Client: The site on this DUF2093 domain-containing protein mixes nonpolar helix surface and aromatic rings with charged side chains and backbone groups that need hydrogen bonds. How can a nanobody cover the greasy parts while satisfying the polar ones?

The target is: MMNRYENPRIPGEARIRYLDGDYHIEAPGTFVRCAVTGQVIPLDELKYWSVERQEAYVDAAAALKRYQECEGRRN

The starting nanobody is: EVQLVESGGGLVQPGGSLRLSCAASGRIFRNSIMAWYRQAPGKGRELVAGIDLDGNALYADSVKGRFTISRDNAKNTLYLQMNSLRPEDTAVYYCAALLLGSRPGSSRYNPLGFYWGQGTLVTVSS

Predicted complex (target, then binder):
Amino acid sequence: MMNRYENPRIPGEARIRYLDGDYHIEAPGTFVRCAVTGQVIPLDELKYWSVERQEAYVDAAAALKRYQECEGRRN
Amino acid sequence: EVQLVESGGGLVQPGGSLRLSCAASGRIFRNSIMAWYRQAPGKGRELVAGIDLDGNALYADSVKGRFTISRDNAKNTLYLQMNSLRPEDTAVYYCAALLLGSRPGSSRYNPLGFYWGQGTLVTVSS
Repeated sequence: MMNRYENPRIPGEARIRYLDGDYHIEAPGTFVRCAVTGQVIPLDELKYWSVERQEAYVDAAAALKRYQECEGRRN
Repeated sequence: EVQLVESGGGLVQPGGSLRLSCAASGRIFRNSIMAWYRQAPGKGRELVAGIDLDGNALYADSVKGRFTISRDNAKNTLYLQMNSLRPEDTAVYYCAALLLGSRPGSSRYNPLGFYWGQGTLVTVSS
């Protein structure tokens, strides 16, 4: 029953629930932060995320680094 | 079920050149960020170069200006051109694919899996 966000454009960090090929805004905001670099990612530029880890990545380099770090620990 | 196959490794003198190739299945290749990693004896694997679906390349600082990554989508083949080789470039080089999921028509991606090739040895003899 959640028509969650009758949402104004609230400045600040959004809280996002990441899904396969989509996401839901759980708390309004204009950006998220890259889990790898800490860089700000405006929501309209958000392209890469992990559903499993519930985190966003600023670019392909960040995504590669995150997944290589996880595989490296298994070795 | 061969997914990533490297070739082109070998012995080369310092200052020389070598081109590595990685053949991949079309499904994996066309839907992945492709990358080259290397592992020197006694060290962990490190990212050498990557290339995204749009062809944007990235490089480790230690290889910038000497190595060039490229992809040939028609042949499902990833390349690494290595010039001005140094003894410290000696390593096993691995092709890697970060497989991306997306909905049809979307430009947004969630990684689905990370795959390695078997590796190809590059030895730069001083």

Consultant: The structures and binding outcomes here are all computed rather than measured, so they may be mistaken. Numbering runs sequentially along each chain, without an antibody scheme.

At the start, binder Ile33, Ala35 and Leu98 gather around target Leu64 on a helix, while binder Leu98, Pro111 and Phe114 meet target Tyr67. Binder Tyr109 pairs its backbone with those of target Lys47 and Trp49, and binder Asp54 forms a salt bridge with that lysine.

Client: What does N110I do in CDR3?

Consultant: It scores about level with the start, which remains the running best. Isoleucine still touches target Trp49 and Val51 but cannot make asparagine's hydrogen bond to target Asp20. A new salt bridge between binder Arg108 and target Asp22 may compensate.

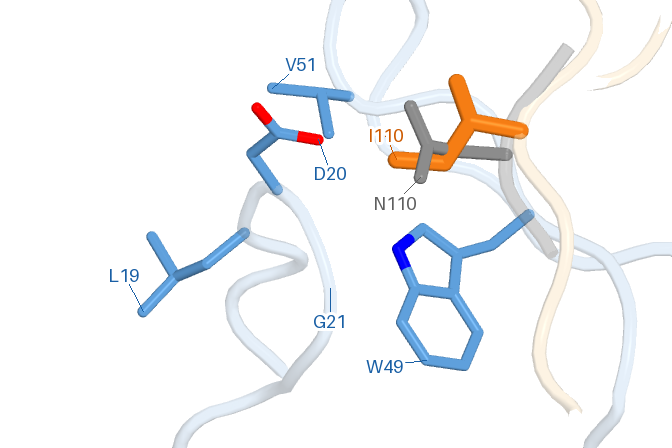
N110I, with the old side chain gray, the new one orange, and target residues including Asp20, Trp49 and Val51 blue. The close-ups each come from a single predicted structure, whose polar contacts are dashed; the discussion ignores those that don't recur across predictions.

Client: What about L58T in CDR2?

Consultant: The predicted effect is neutral, so leucine stays. Both side chains rest against target Ala61, suggesting that leucine's extra bulk contributes little.

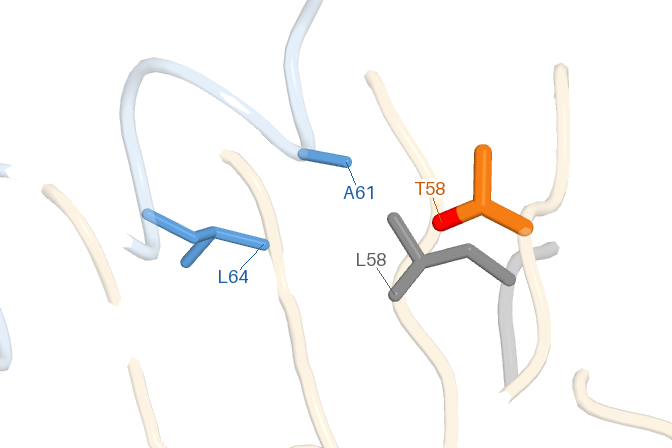
L58T beside target Ala61 and Leu64.

Client: And I33A in CDR1?

Consultant: This variant is predicted to bind worse than the start. Isoleucine covers target Ala60 and Leu64, which a methyl group probably cannot do. That is an inference, since the variant has no reliable docked structure.

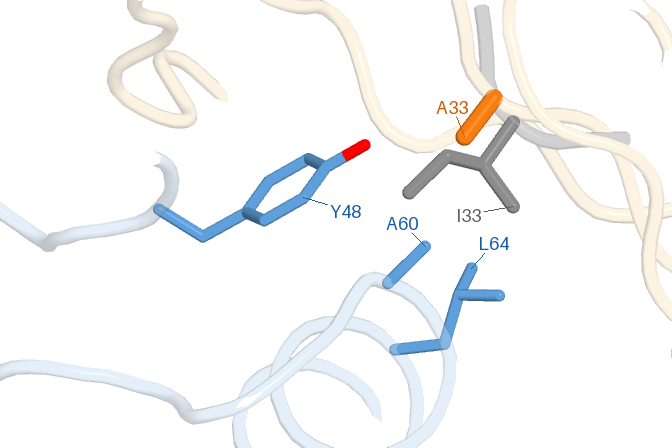
I33A with target Tyr48, Ala60 and Leu64.

Client: How does L58F fare?

Consultant: It is predicted to bind far better and becomes the running best. Where leucine meets only target Ala61, phenylalanine spreads over Ala60, Ala61 and Leu64. The small alanines plausibly let a flat ring lie close to the helix and shield it from water. Elsewhere, binder Asn110 gains a hydrogen bond to the backbone of target Val51, while binder Arg45 loses its bond to target Gln68.

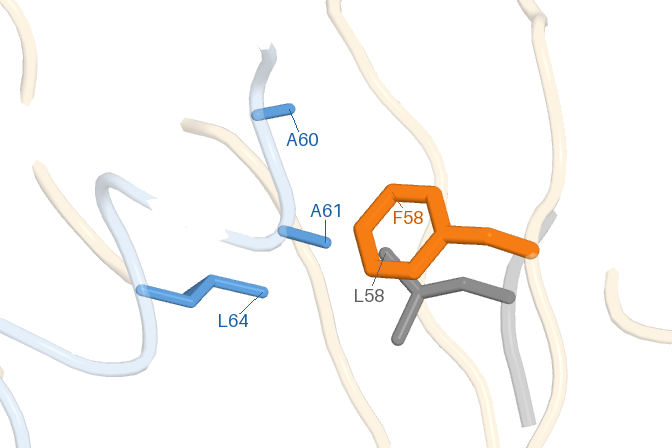
L58F with target Ala60, Ala61 and Leu64.

Client: With L58F carried forward, what does I33M do?

Consultant: It scores far below the running best. Isoleucine's fit against target Ala60 and Leu64 gives way to an uncertain placement of the binder. Methionine is also nonpolar, so the compact, branched shape seems to matter.

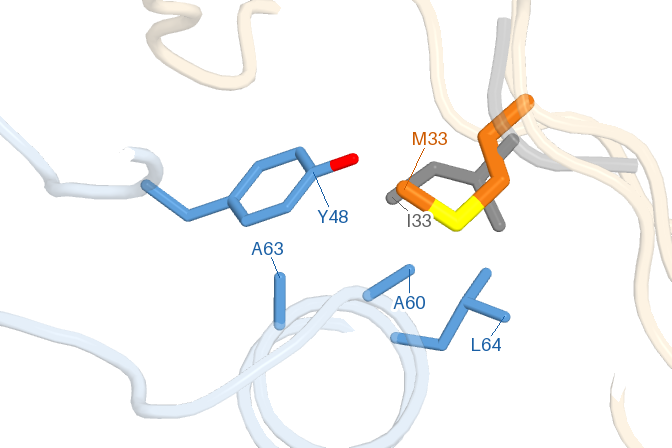
I33M near target Tyr48, Ala60, Ala63 and Leu64.

Client: What happens with F58M?

Consultant: The predicted effect is negative. Methionine keeps the ring's contacts with target Ala60 and Ala61 but misses Leu64, probably leaving the nonpolar patch less well covered.

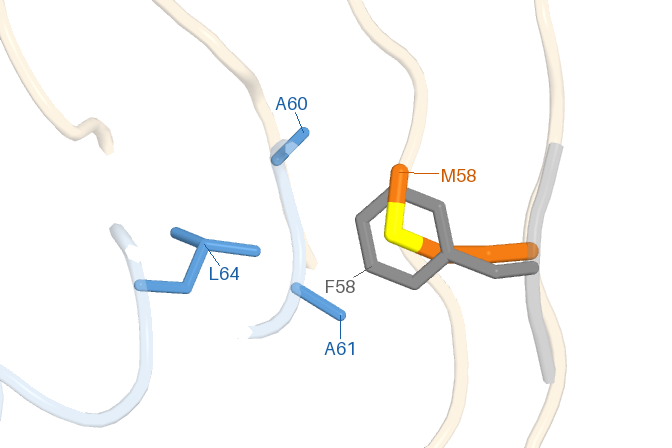
F58M alongside target Ala60, Ala61 and Leu64.

Client: And P111R in CDR3?

Consultant: That variant is inferior by the score. Proline leans on target Tyr67, whereas arginine finds no lasting partner. The binder shifts, and its losses include the backbone pairing of its Tyr109 with target Lys47. A long, charged side chain appears hard to accommodate here.

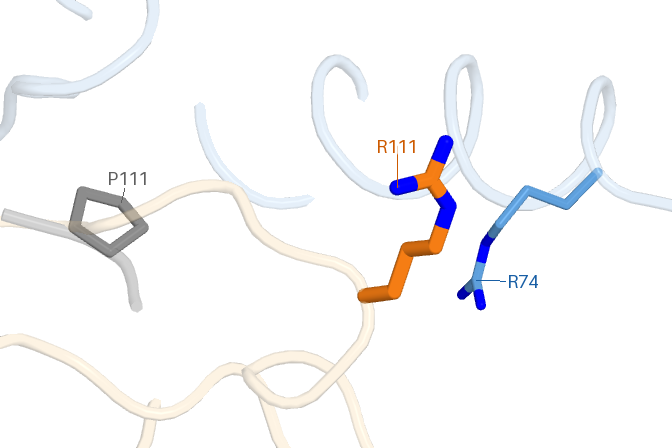
P111R with target Arg74, the old binder overlaid on the new pose.

Client: How does F58I compare?

Consultant: It is predicted to bind far worse than the running best. Isoleucine retains target Ala61 but loses Ala60 and Leu64, and hydrogen bonds from binder Arg103 and Asn110 to the target backbone disappear. Greasiness apparently cannot replace the ring's reach.

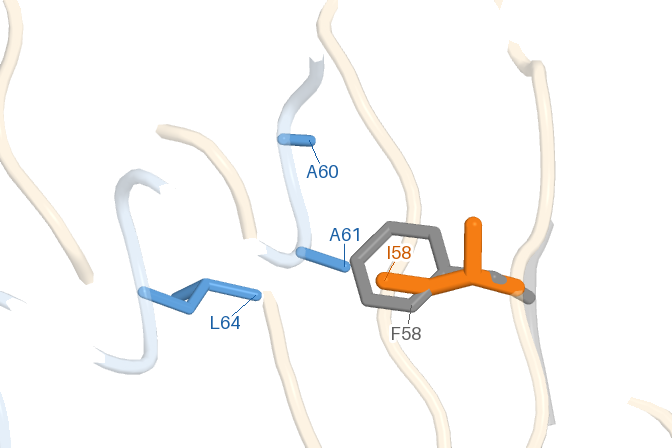
F58I with target Ala60, Ala61 and Leu64.

Client: What about P111Y?

Consultant: It scores below the running best. Tyrosine keeps proline's contact with target Tyr67 and adds a backbone hydrogen bond with target Trp49. However, binder Arg103 and Asn110 lose bonds to the target backbone, and binder Trp116 leaves target Gln68. Fitting the bulky ring may cost more than the new bond returns.

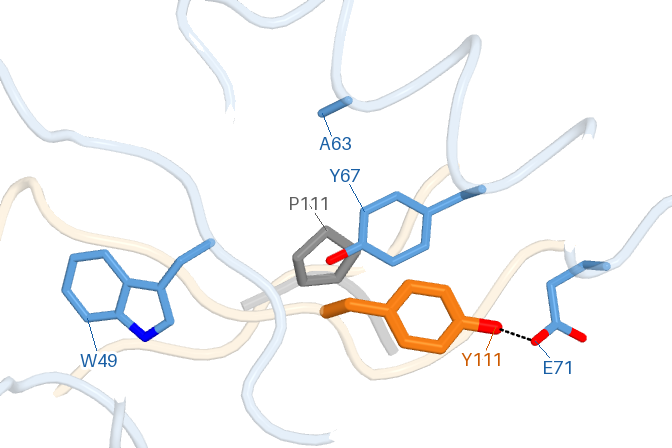
P111Y among target Trp49, Ala63, Tyr67 and Glu71.

Client: What does F114Y do in CDR3?

Consultant: Its predicted effect is negative. In the running best, phenylalanine touches target Tyr67 and Gln68. Tyrosine keeps only Tyr67, and binder Trp116 also loses Gln68, so the added hydroxyl may disturb local packing.

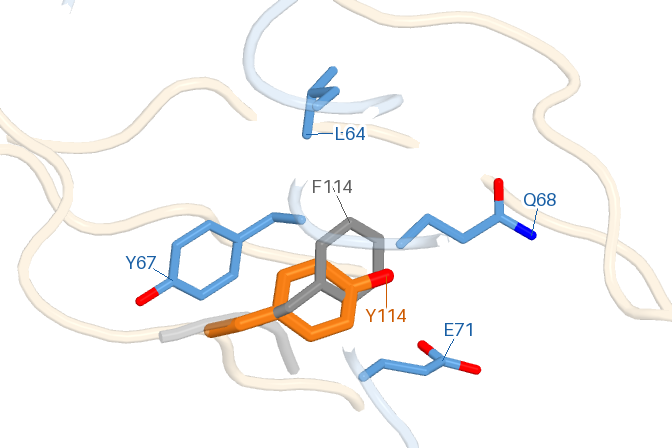
F114Y near target Leu64, Tyr67, Gln68 and Glu71.

Client: And S107T, in the same loop?

Consultant: The score is essentially unchanged, and serine stays. Either residue only grazes target Lys47, so an extra methyl group probably has little to act on.

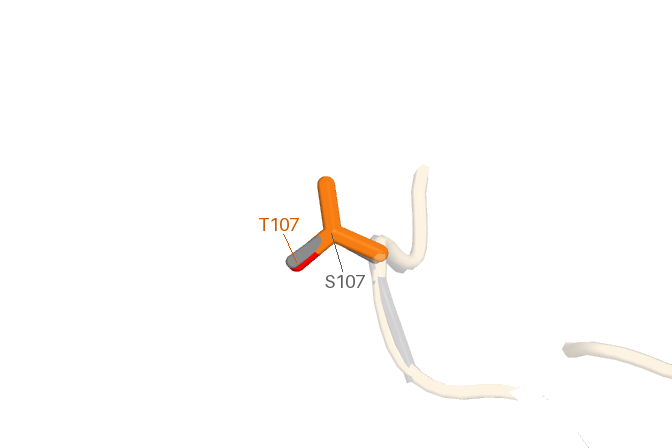
S107T, with no target residue near enough to draw.

Client: How does F58G fare?

Consultant: It is far inferior by the score. Glycine has no side chain to replace the ring over target Ala60, Ala61 and Leu64, and no dependable binding arrangement emerges. Lost nonpolar coverage is the likely cause.

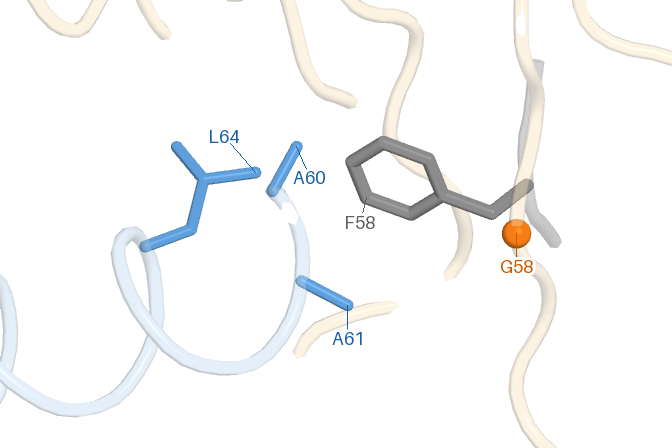
F58G beside target Ala60, Ala61 and Leu64.

Client: What about D52L in CDR2?

Consultant: The predicted effect is strongly negative. Aspartate only brushes target Tyr48 and Ala60, yet the leucine variant cannot be placed with confidence. The contacts do not explain this, though aspartate might support the binder's own loop shape.

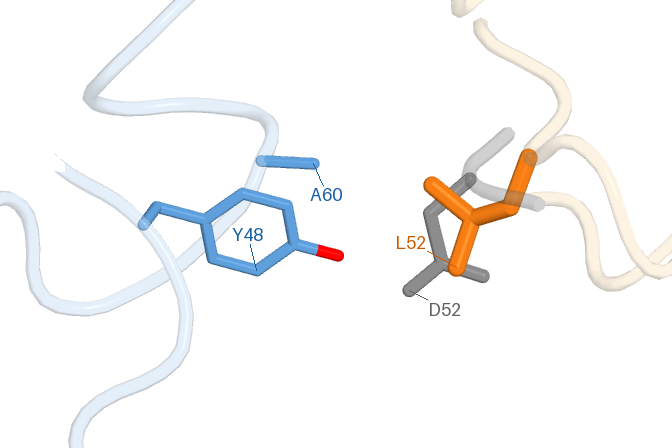
D52L with target Tyr48 and Ala60.

Client: And R103K in CDR3?

Consultant: It roughly ties with the running best, so arginine stays. Lysine still touches target Gly21 but drops the hydrogen bond to the backbone of target Asp20, suggesting that this bond is dispensable.

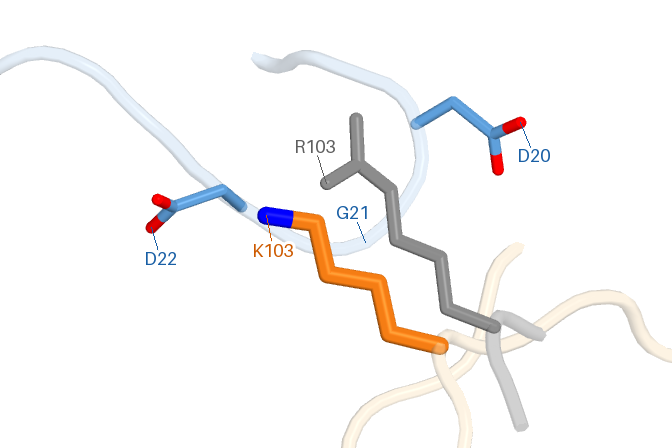
R103K near target Asp20, Gly21 and Asp22.

Client: What happens with F114Q?

Consultant: This variant is predicted to bind worse. Glutamine holds on to target Tyr67 but loses Gln68. A flexible, polar side chain probably covers this stretch of helix less well than a phenyl ring.

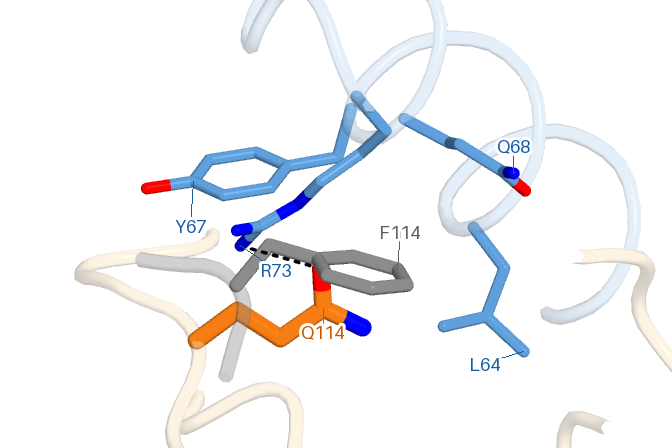
F114Q with target Leu64, Tyr67, Gln68 and Arg73.

Client: How does I33W compare?

Consultant: It scores far below the running best. Tryptophan may be too large for isoleucine's space against target Ala60 and Leu64, although there is no trustworthy model of the complex to confirm crowding.

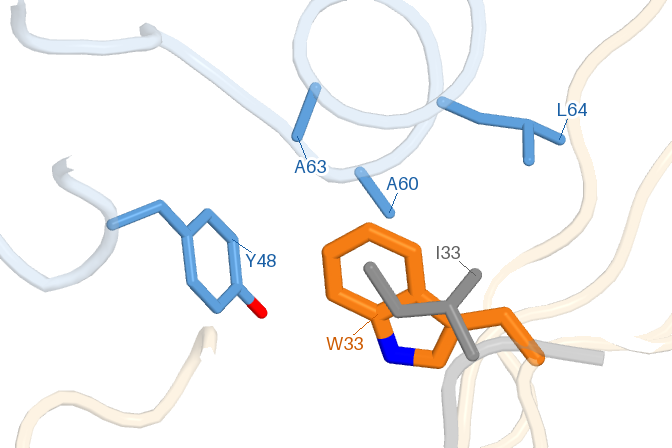
I33W among target Tyr48, Ala60, Ala63 and Leu64.

Client: What does F114R do?

Consultant: It is predicted to bind far worse. Arginine preserves contact with target Tyr67 and Gln68 and adds a salt bridge to Glu71. Meanwhile, binder Leu98 loses target Ala63, and binder Arg103 loses target Asp20 and Gly21. Stripping water from a charge is costly, and the bridge may not repay both that and the disruption.

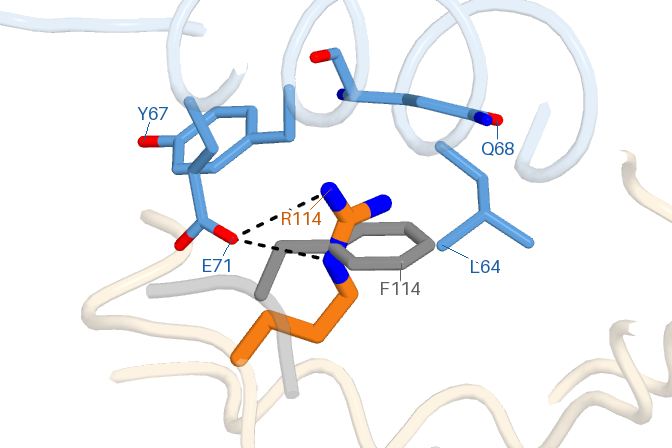
F114R alongside target Leu64, Tyr67, Gln68 and Glu71.

Client: And P111V?

Consultant: It scores far above the running best and takes its place. Valine keeps the contact with target Tyr67 and gains a backbone hydrogen bond with target Trp49, plausibly through the amide hydrogen that proline lacks. Tyrosine makes that bond too, so valine's advantage probably lies in its small, branched shape, which suits an extended backbone. Nearby, binder Asn110 switches its hydrogen bond from target Val51 to Asp20.

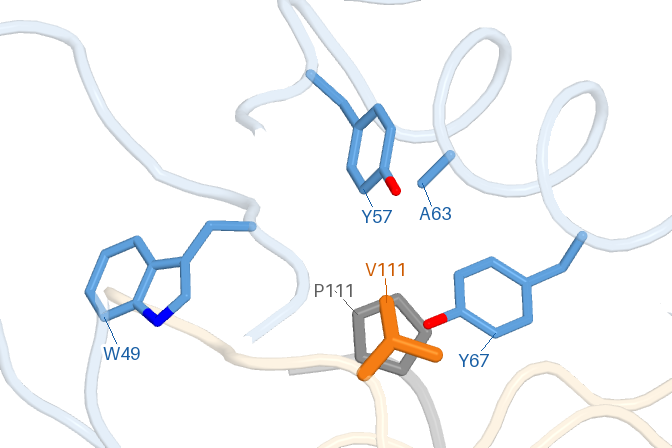
P111V with target Trp49, Tyr57, Ala63 and Tyr67.

Client: Which design is best overall?

Consultant: L58F/P111V is far superior to the start by the score, and its interface is confidently predicted.

Its sequence is: EVQLVESGGGLVQPGGSLRLSCAASGRIFRNSIMAWYRQAPGKGRELVAGIDLDGNAFYADSVKGRFTISRDNAKNTLYLQMNSLRPEDTAVYYCAALLLGSRPGSSRYNVLGFYWGQGTLVTVSS

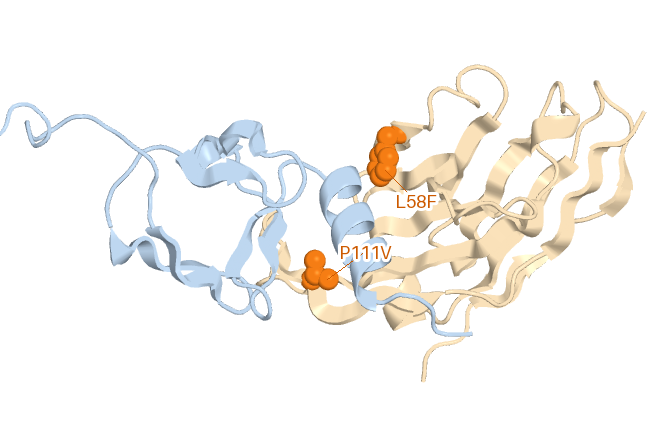
The whole complex, with the target pale blue, the binder pale orange and the L58F/P111V side chains as orange spheres.

Client: So what does this target want from a binder?

Consultant: Along the target helix, the predictions favor nonpolar side chains of particular shapes. Binder Phe58 spans target Ala60, Ala61 and Leu64, which none of the tested alternatives manages. Binder Ile33 is preferred over smaller, longer or bulkier replacements, and binder Phe114 suits target Tyr67 and Gln68 better than tyrosine, glutamine or arginine does.

Around target Lys47 and Trp49, they favor backbone pairing through binder Tyr109 and Val111, with a compact side chain at 111. Binder positions 103, 107 and 110 tolerate the changes tried.

They argue against long or bulky residues at binder position 111, added polarity at 114, and leucine in place of Asp52, despite its slight contact with the target. A new hydrogen bond or salt bridge appears worthwhile only when the surrounding fit survives.